Nanobody variants against Caenorhabditis elegans F13C5.5

An arginine in a loop, just ahead of a run of acidic residues, marked the binding site on the target, the uncharacterized Caenorhabditis elegans protein F13C5.5. All structures and binding changes described here were predicted by computation, not observed.

Target sequence: EICPMDKHAICNTGHLSCTCSVSQEDEAPVPEISCNALIARDLETGNFPVVSVEFDLNNSAEALEEFPEDAFRDKISSSLRVDEEDVIVLRTSCVGTDDTLTIQFVILKKDTNSSALPFAIEDLIDAESIATRMKAMGHLSQIANLDVDTIEYTEELVDLEFEPSNLE

Starting nanobody: QVQLQESGGGLVQPGGSLRLSCAASGFTFSEYWMSWVRQAPGKGLEVVSMISSKGGLTDYADSVKGRFTISRDNAKNTLYLQMNSLKPEDTAVYYCAKHGYDSQSNFDSRGPGTQVTVSS

Computed backbone of the complex, before any changes:
Amino acid sequence: EICPMDKHAICNTGHLSCTCSVSQEDEAPVPEISCNALIARDLETGNFPVVSVEFDLNNSAEALEEFPEDAFRDKISSSLRVDEEDVIVLRTSCVGTDDTLTIQFVILKKDTNSSALPFAIEDLIDAESIATRMKAMGHLSQIANLDVDTIEYTEELVDLEFEPSNLE
Amino acid sequence: QVQLQESGGGLVQPGGSLRLSCAASGFTFSEYWMSWVRQAPGKGLEVVSMISSKGGLTDYADSVKGRFTISRDNAKNTLYLQMNSLKPEDTAVYYCAKHGYDSQSNFDSRGPGTQVTVSS
Repeated sequence: EICPMDKHAICNTGHLSCTCSVSQEDEAPVPEISCNALIARDLETGNFPVVSVEFDLNNSAEALEEFPEDAFRDKISSSLRVDEEDVIVLRTSCVGTDDTLTIQFVILKKDTNSSALPFAIEDLIDAESIATRMKAMGHLSQIANLDVDTIEYTEELVDLEFEPSNLE
Repeated sequence: QVQLQESGGGLVQPGGSLRLSCAASGFTFSEYWMSWVRQAPGKGLEVVSMISSKGGLTDYADSVKGRFTISRDNAKNTLYLQMNSLKPEDTAVYYCAKHGYDSQSNFDSRGPGTQVTVSS
């Protein structure tokens, strides 16, 4: 069953694959991130820009078992003065051997005609500008009590072969 | 077109109070974060306070915490700043500012401002 028409519900499906621990086991299957495919249906080229935040987990006292997405979204929304509901986390990536957690997100513009999903690139705030604003805010050294290593703009390859029936 | 109009400024003695208002039109007020920004004589702009689009989150400059309260009435398209325990250092032109979702600036609009003067 595909996500409902609510533009925020699709990206909260919980297709998170991150277990960041010193135990180094990474044999569990990594779930596919469905939100990327839903955004991509409007894209001709198969690429779209996202903001990437990398966290250094070397200072963590315990392994991070789940990303605290609500706290992340709260911090992004308050820092950029945008509504939390418009901050869409697309992917959480962590390989247990790397001690690095990567969060990829986009921000929806206000006043988009968003009754239709997937989102078009024109419905997104320019990711390079978001990353530039975040870096210009000076020392955004922690988000959600995790130490920030890098903030950058990256491009994702769109998965054009996504089949909604695989998520029933 | 965005229009913002401040009111409520004036001359007040130290320790006094004032309430500033900002009437907004030309945009959907309830969808945007708003701020009060001030400019003291010979100084640059300082963000005094900000409030989220629904009013659930507020923040204040350290110099005004505990004395100023920002609020909004989305049904009346109005932003407020209650200023208590005023000090001569609070003397400034106070501006109502609208935050944008665009990529380039912290504020995309502000009003003409209202003068607040705190003196004996």

Residues were numbered sequentially along each chain, not by an antibody scheme. At the start, binder Trp33, Met50 and His99 surrounded that arginine, target Arg81.

1. K54R+H99Y+N106Q changed one binder residue in CDR2 and two in CDR3. Lys54 had grazed target Asp83, while His99 had rested against target Arg81 and Asn106 had only brushed it. Given these mutations, the design was expected to bind better than the start, and it became the running best. Arg54 formed a salt bridge with target Glu85, Tyr99 stayed against Arg81, and Gln106 made no lasting contact. Binder Tyr32 also settled against target Lys110. The new charge pair plausibly helped, but no single mutation could be credited.

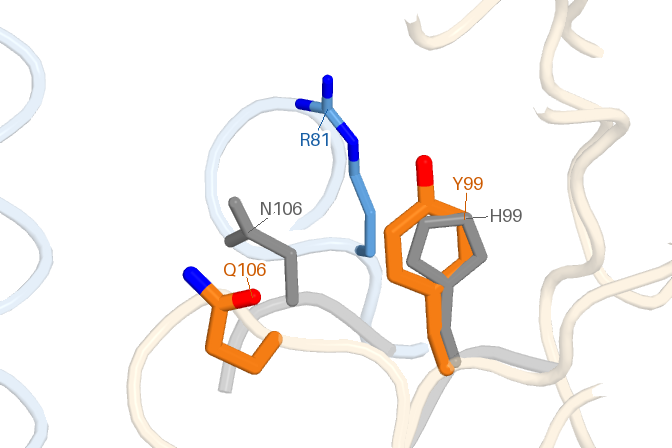
H99Y+N106Q beside target Arg81, with old side chains in gray, new ones in orange and target residues in blue. These views use one predicted model apiece and draw its polar contacts as dashes; the text goes by what most predictions agree on, which may be fewer bonds.

2. R54L put leucine in place of the arginine paired with target Glu85. Binding was predicted to be far looser than for the running best, and the mutation was dropped. The complex could not be modelled reliably, so its contacts were uncertain. Leucine cannot form a salt bridge, which suggested that this acidic stretch favored a positive partner.

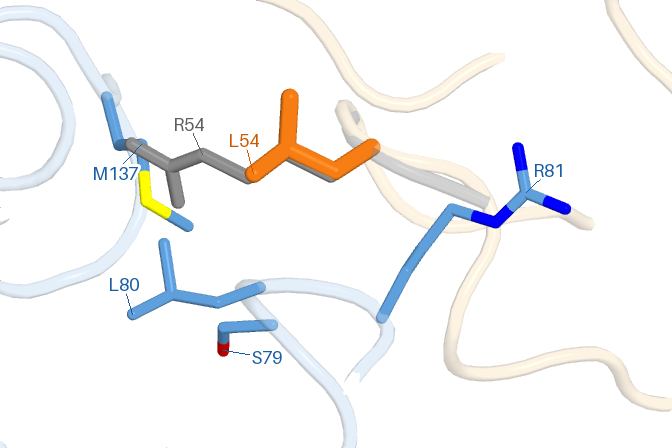
R54L with target Ser79, Leu80, Arg81 and Met137, the old binder laid onto the new pose.

3. R54K+Y99H+Y101H restored two starting residues, at positions facing target Glu85 and Arg81, and replaced Tyr101 in CDR3. That tyrosine had lain against target Val82, Asp86, Ile107, Lys110 and Ile125, hydrogen bonding to Asp86 and the Asp83 backbone. Versus the running best, modelled binding was far worse, and the design was set aside. No dependable pose emerged. Losing so well connected a tyrosine was a likely cause, though the reversions could have contributed.

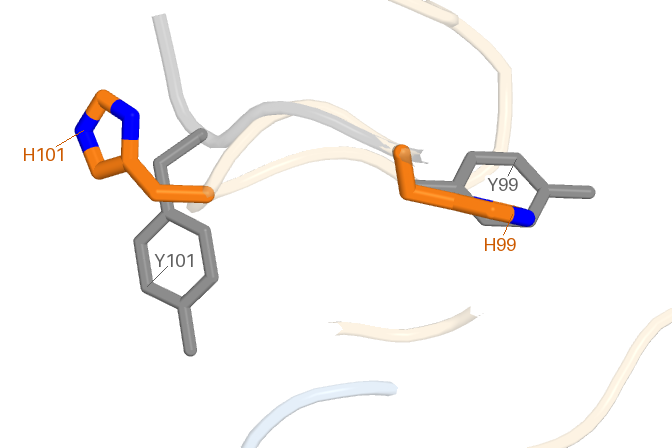
Y101H+Y99H, with the old binder laid onto the new pose and no target residue near enough to draw.

4. Y101H alone replaced the ring that had reached from target Val82 to Ile125. Computed affinity was far lower than that of the running best, which stayed in place. Again the binder had no clear placement. This mutation therefore sufficed for a large predicted loss, probably because the smaller, more polar histidine could neither cover the same surface nor reach as far as the tyrosine hydroxyl.

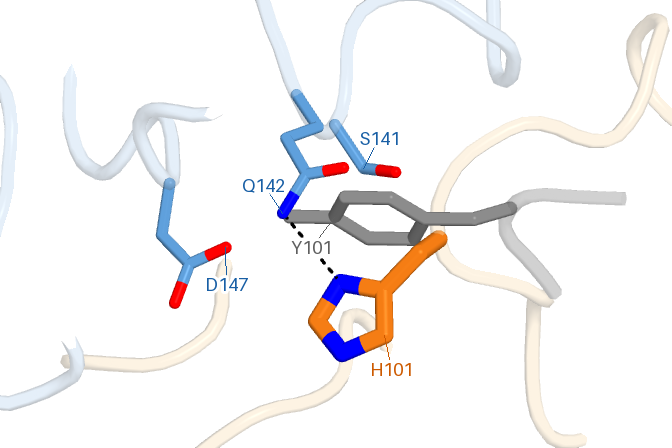
Y101H with target Ser141, Gln142 and Asp147, the old binder laid onto the new pose.

5. R54K+D59H+Y99H combined the two reversions, facing target Glu85 and Arg81, with a mutation of Asp59 in CDR2, which had no stable target contact. The design was expected to fall far short of the running best in binding and was not kept. Without a trustworthy pose, contacts could not explain why. The reversions, the loss of a negative charge at position 59, or both might have been responsible.

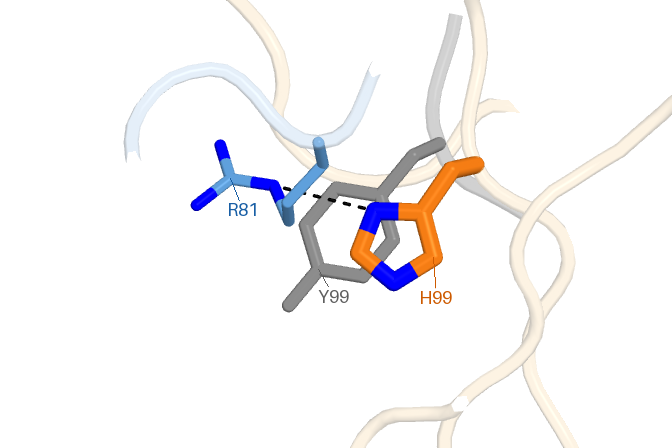
Y99H beside target Arg81.

6. L57K+Q104L changed Leu57 in CDR2, which had skimmed target Ser78, and Gln104 in CDR3, which had just reached target Ser129. The prediction was far tighter binding, and this design became the running best. Lys57 formed a salt bridge with target Asp74. Leu104 nestled among target Leu80, Ile125, Ser129, Ile130 and Arg133, its backbone hydrogen bonding to Arg133. Neighboring binder Ser105 gained packing and a backbone hydrogen bond with target Leu80, plus a hydrogen bond to Arg133, although binder Tyr32, Trp33 and Tyr101 gave up some contact. Both mutations appeared to suit their surroundings, with a positive charge beside an acid and a nonpolar chain in a largely hydrophobic patch, but their shares could not be separated.

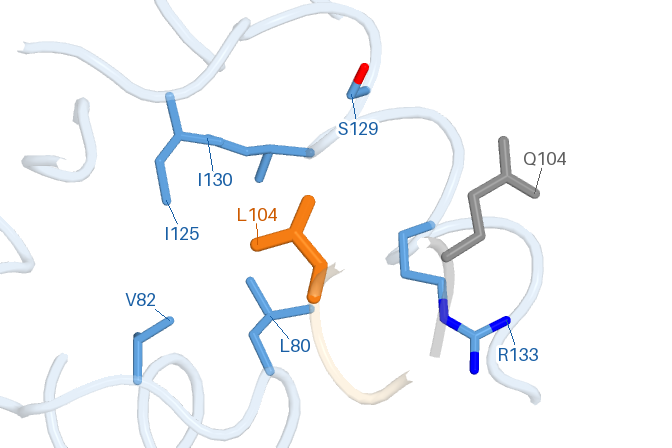
Q104L with target Leu80, Val82, Ile125, Ser129, Ile130 and Arg133, the old binder laid onto the new pose.

7. S53N+K57L altered two CDR2 residues: Ser53 had hydrogen bonded to target Asp83, and Lys57 had paired with target Asp74. Versus the running best, the design was predicted to bind far worse and was discarded. Its pose was unresolved. Leucine could not keep the salt bridge, yet earlier designs had docked with Leu57, so the bulkier asparagine may also have fitted poorly.

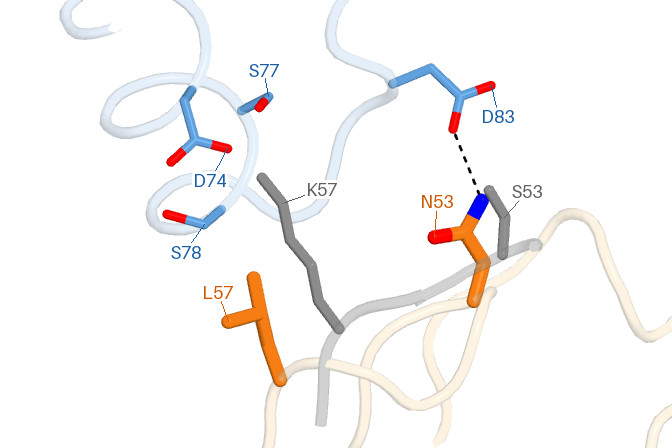
K57L+S53N with target Asp74, Ser77, Ser78 and Asp83.

8. M50R replaced the CDR2 methionine lying against target Arg81. Modelled affinity was far lower than that of the running best, so methionine stayed. Arg50 brought its positive charge close to Arg81, and binder Leu104 lost contacts with target Leu80, Ser129 and Arg133. Repulsion was the likely cause, apparently outweighing new contacts from binder Lys57 and Asp102.

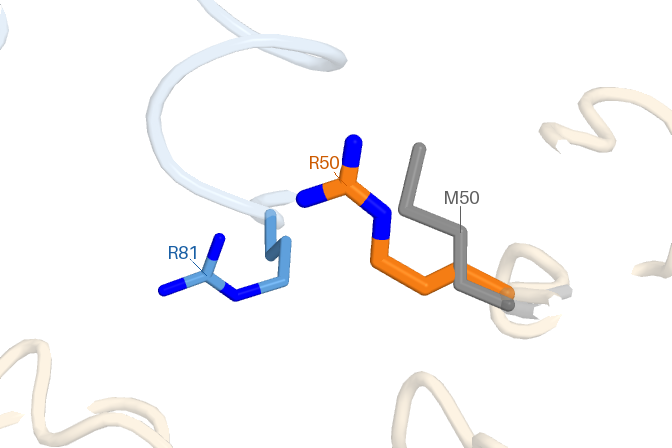
M50R beside target Arg81.

9. M50E exchanged the same methionine, next to target Arg81, for an acid. The design was expected to roughly equal the running best in binding and was not carried forward. Glu50 made a salt bridge with Arg81, and binder Arg54 gained one with target Asp83, but binder Leu104 and Ser105 lost part of their hold on target Arg133 and Leu80. Those losses, or the cost of stripping water from glutamate, may have cancelled the gains.

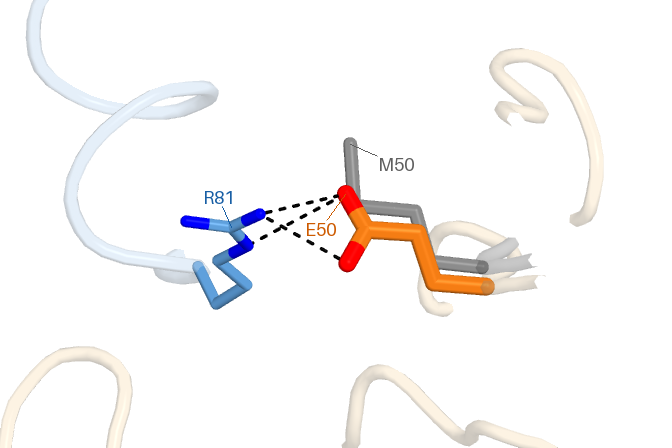
M50E beside target Arg81.

10. S53D put aspartate where serine had hydrogen bonded to target Asp83. Binding was computed to be far looser, and the running best stood. Asp53 sat near the equally negative Asp83, and the bridge from binder Arg54 to target Glu85 disappeared. Repulsion from the acidic stretch probably dominated, despite added contacts with target Lys110 and Arg81.

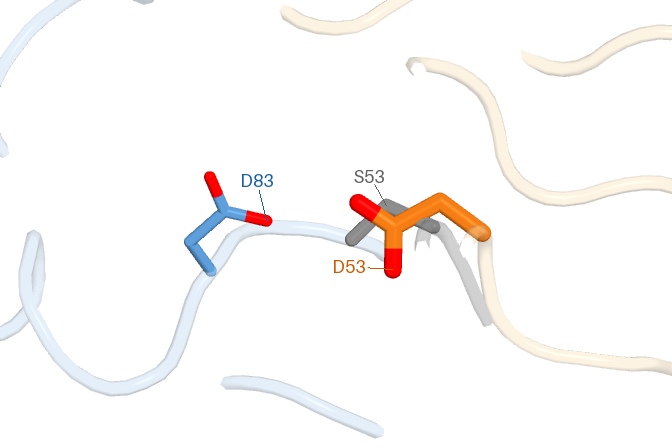
S53D beside target Asp83.

11. M50N swapped the methionine against target Arg81 for a shorter, neutral amide. Versus the running best, the design was predicted to bind better, and it took over that role. Asn50 still touched Arg81, and binder Asp59 now formed a salt bridge with that arginine. A compact, uncharged residue may have allowed this pairing where the longer methionine, arginine and glutamate had not.

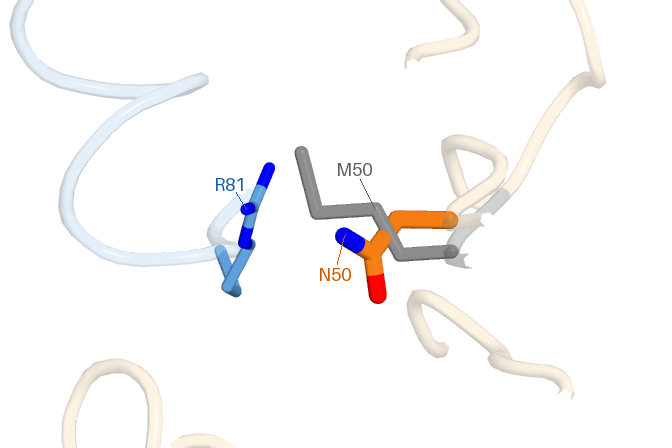
M50N beside target Arg81.

12. L104I+S105A changed the leucine in the target's hydrophobic patch and the serine bonded to target Leu80 and Arg133. Predicted affinity was about the same, and the running best was retained. Ile104 contacted target Leu80, Val82 and Arg133, Ala105 lay against Leu80 and Arg133, and the backbone hydrogen bonds survived. Binder Lys57 traded its links to target Ser77 and Glu84 for one to Ser78. The tolerance probably reflected a segment held by its backbone and by general nonpolar contact.

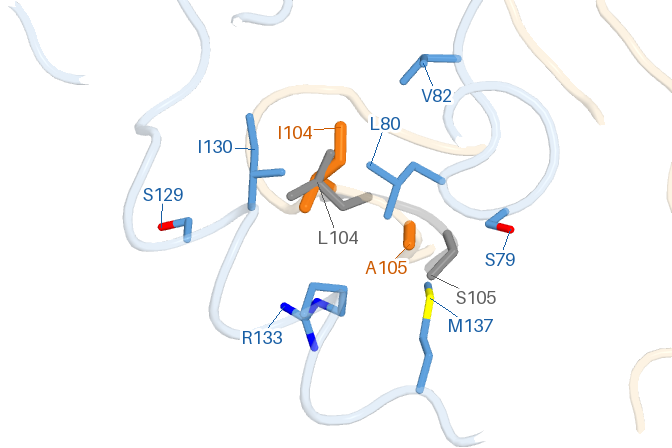
L104I+S105A with target Ser79, Leu80, Val82, Ser129, Ile130, Arg133 and Met137.

13. W33Q+R54Y+Y99K involved all three binder loops. Trp33 in CDR1 had covered target Ser78, Arg81 and Val82 and hydrogen bonded to the Val82 backbone, Arg54 had paired with target Glu85, and Tyr99 had flanked Arg81. The design was expected to fall far below the running best in binding and was dropped. No credible pose was found. Removing the rings around Arg81, placing lysine near it and losing the salt bridge were all plausible causes.

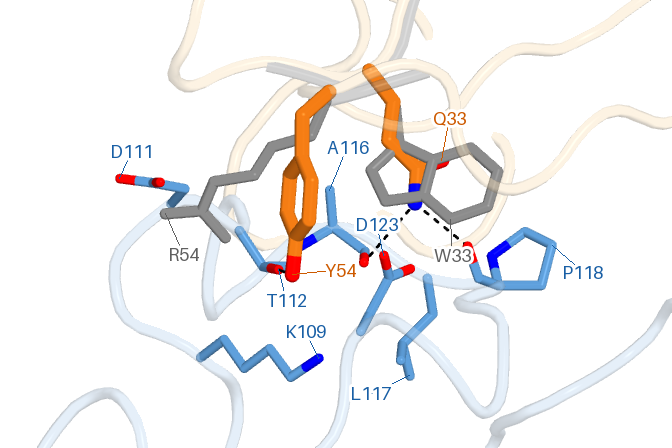
W33Q+R54Y with target Lys109, Asp111, Thr112, Ala116, Leu117, Pro118 and Asp123, the old binder laid onto the new pose.

14. K57Y+Y101W replaced the lysine linked to target Asp74, Ser77 and Glu84, and the tyrosine that had touched target Val82, Lys109, Lys110 and Ile125 while bonding to Asp83 and Asp86. Predicted binding was on par with the running best, which was kept. The pose shifted: Tyr57 only grazed target Arg81, while Trp101 met target Leu80, Val82, Ile125, Ser129, Ile130 and Arg133, and binder Leu104 lost much of that patch. The large ring may have offset the lost polar contacts by covering nonpolar surface.

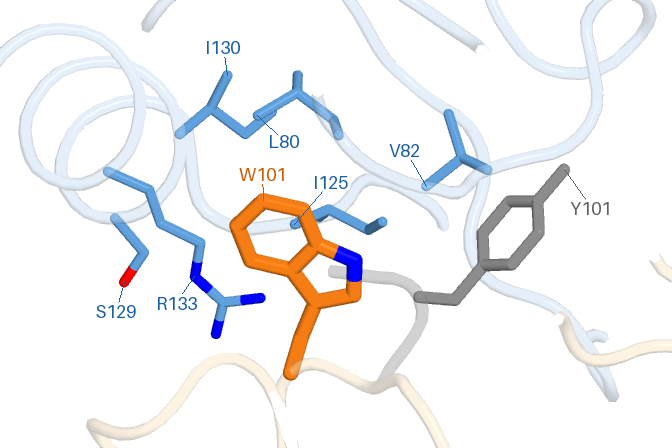
Y101W with target Leu80, Val82, Ile125, Ser129, Ile130 and Arg133, the old binder laid onto the new pose.

The overall best was design 11, carrying M50N+K54R+L57K+H99Y+Q104L+N106Q. It was predicted to bind far better than the start, with moderate confidence in the modelled interface.

Final nanobody: QVQLQESGGGLVQPGGSLRLSCAASGFTFSEYWMSWVRQAPGKGLEVVSNISSRGGKTDYADSVKGRFTISRDNAKNTLYLQMNSLKPEDTAVYYCAKYGYDSLSQFDSRGPGTQVTVSS

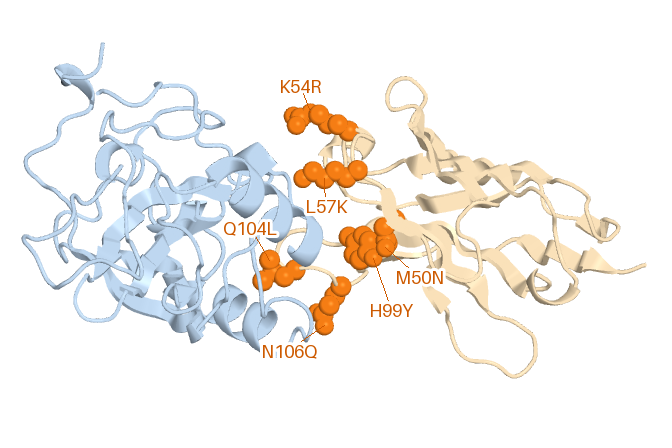
The whole final complex, with the target in pale blue, the binder in pale orange and side chains that differ from the start as orange spheres.

Overall, the predictions favored a binder that matched three parts of the target. Around target Arg81, they favored aromatic Trp33 and Tyr99, a compact neutral Asn50 and acidic Asp59, though only position 50 was varied alone. Facing target Asp74 and Asp83 to Glu85, they favored positive Arg54 and Lys57 and a small hydrogen bond donor, Ser53. On the nonpolar surface of target Leu80, Val82, Ile125 and Ile130, they favored a large aromatic at binder position 101 and a branched hydrophobe at 104, with backbone hydrogen bonds from 104 and 105. They argued against like charges, as with binder Arg50 or Asp53, and against leucine at 54 or histidine at 101.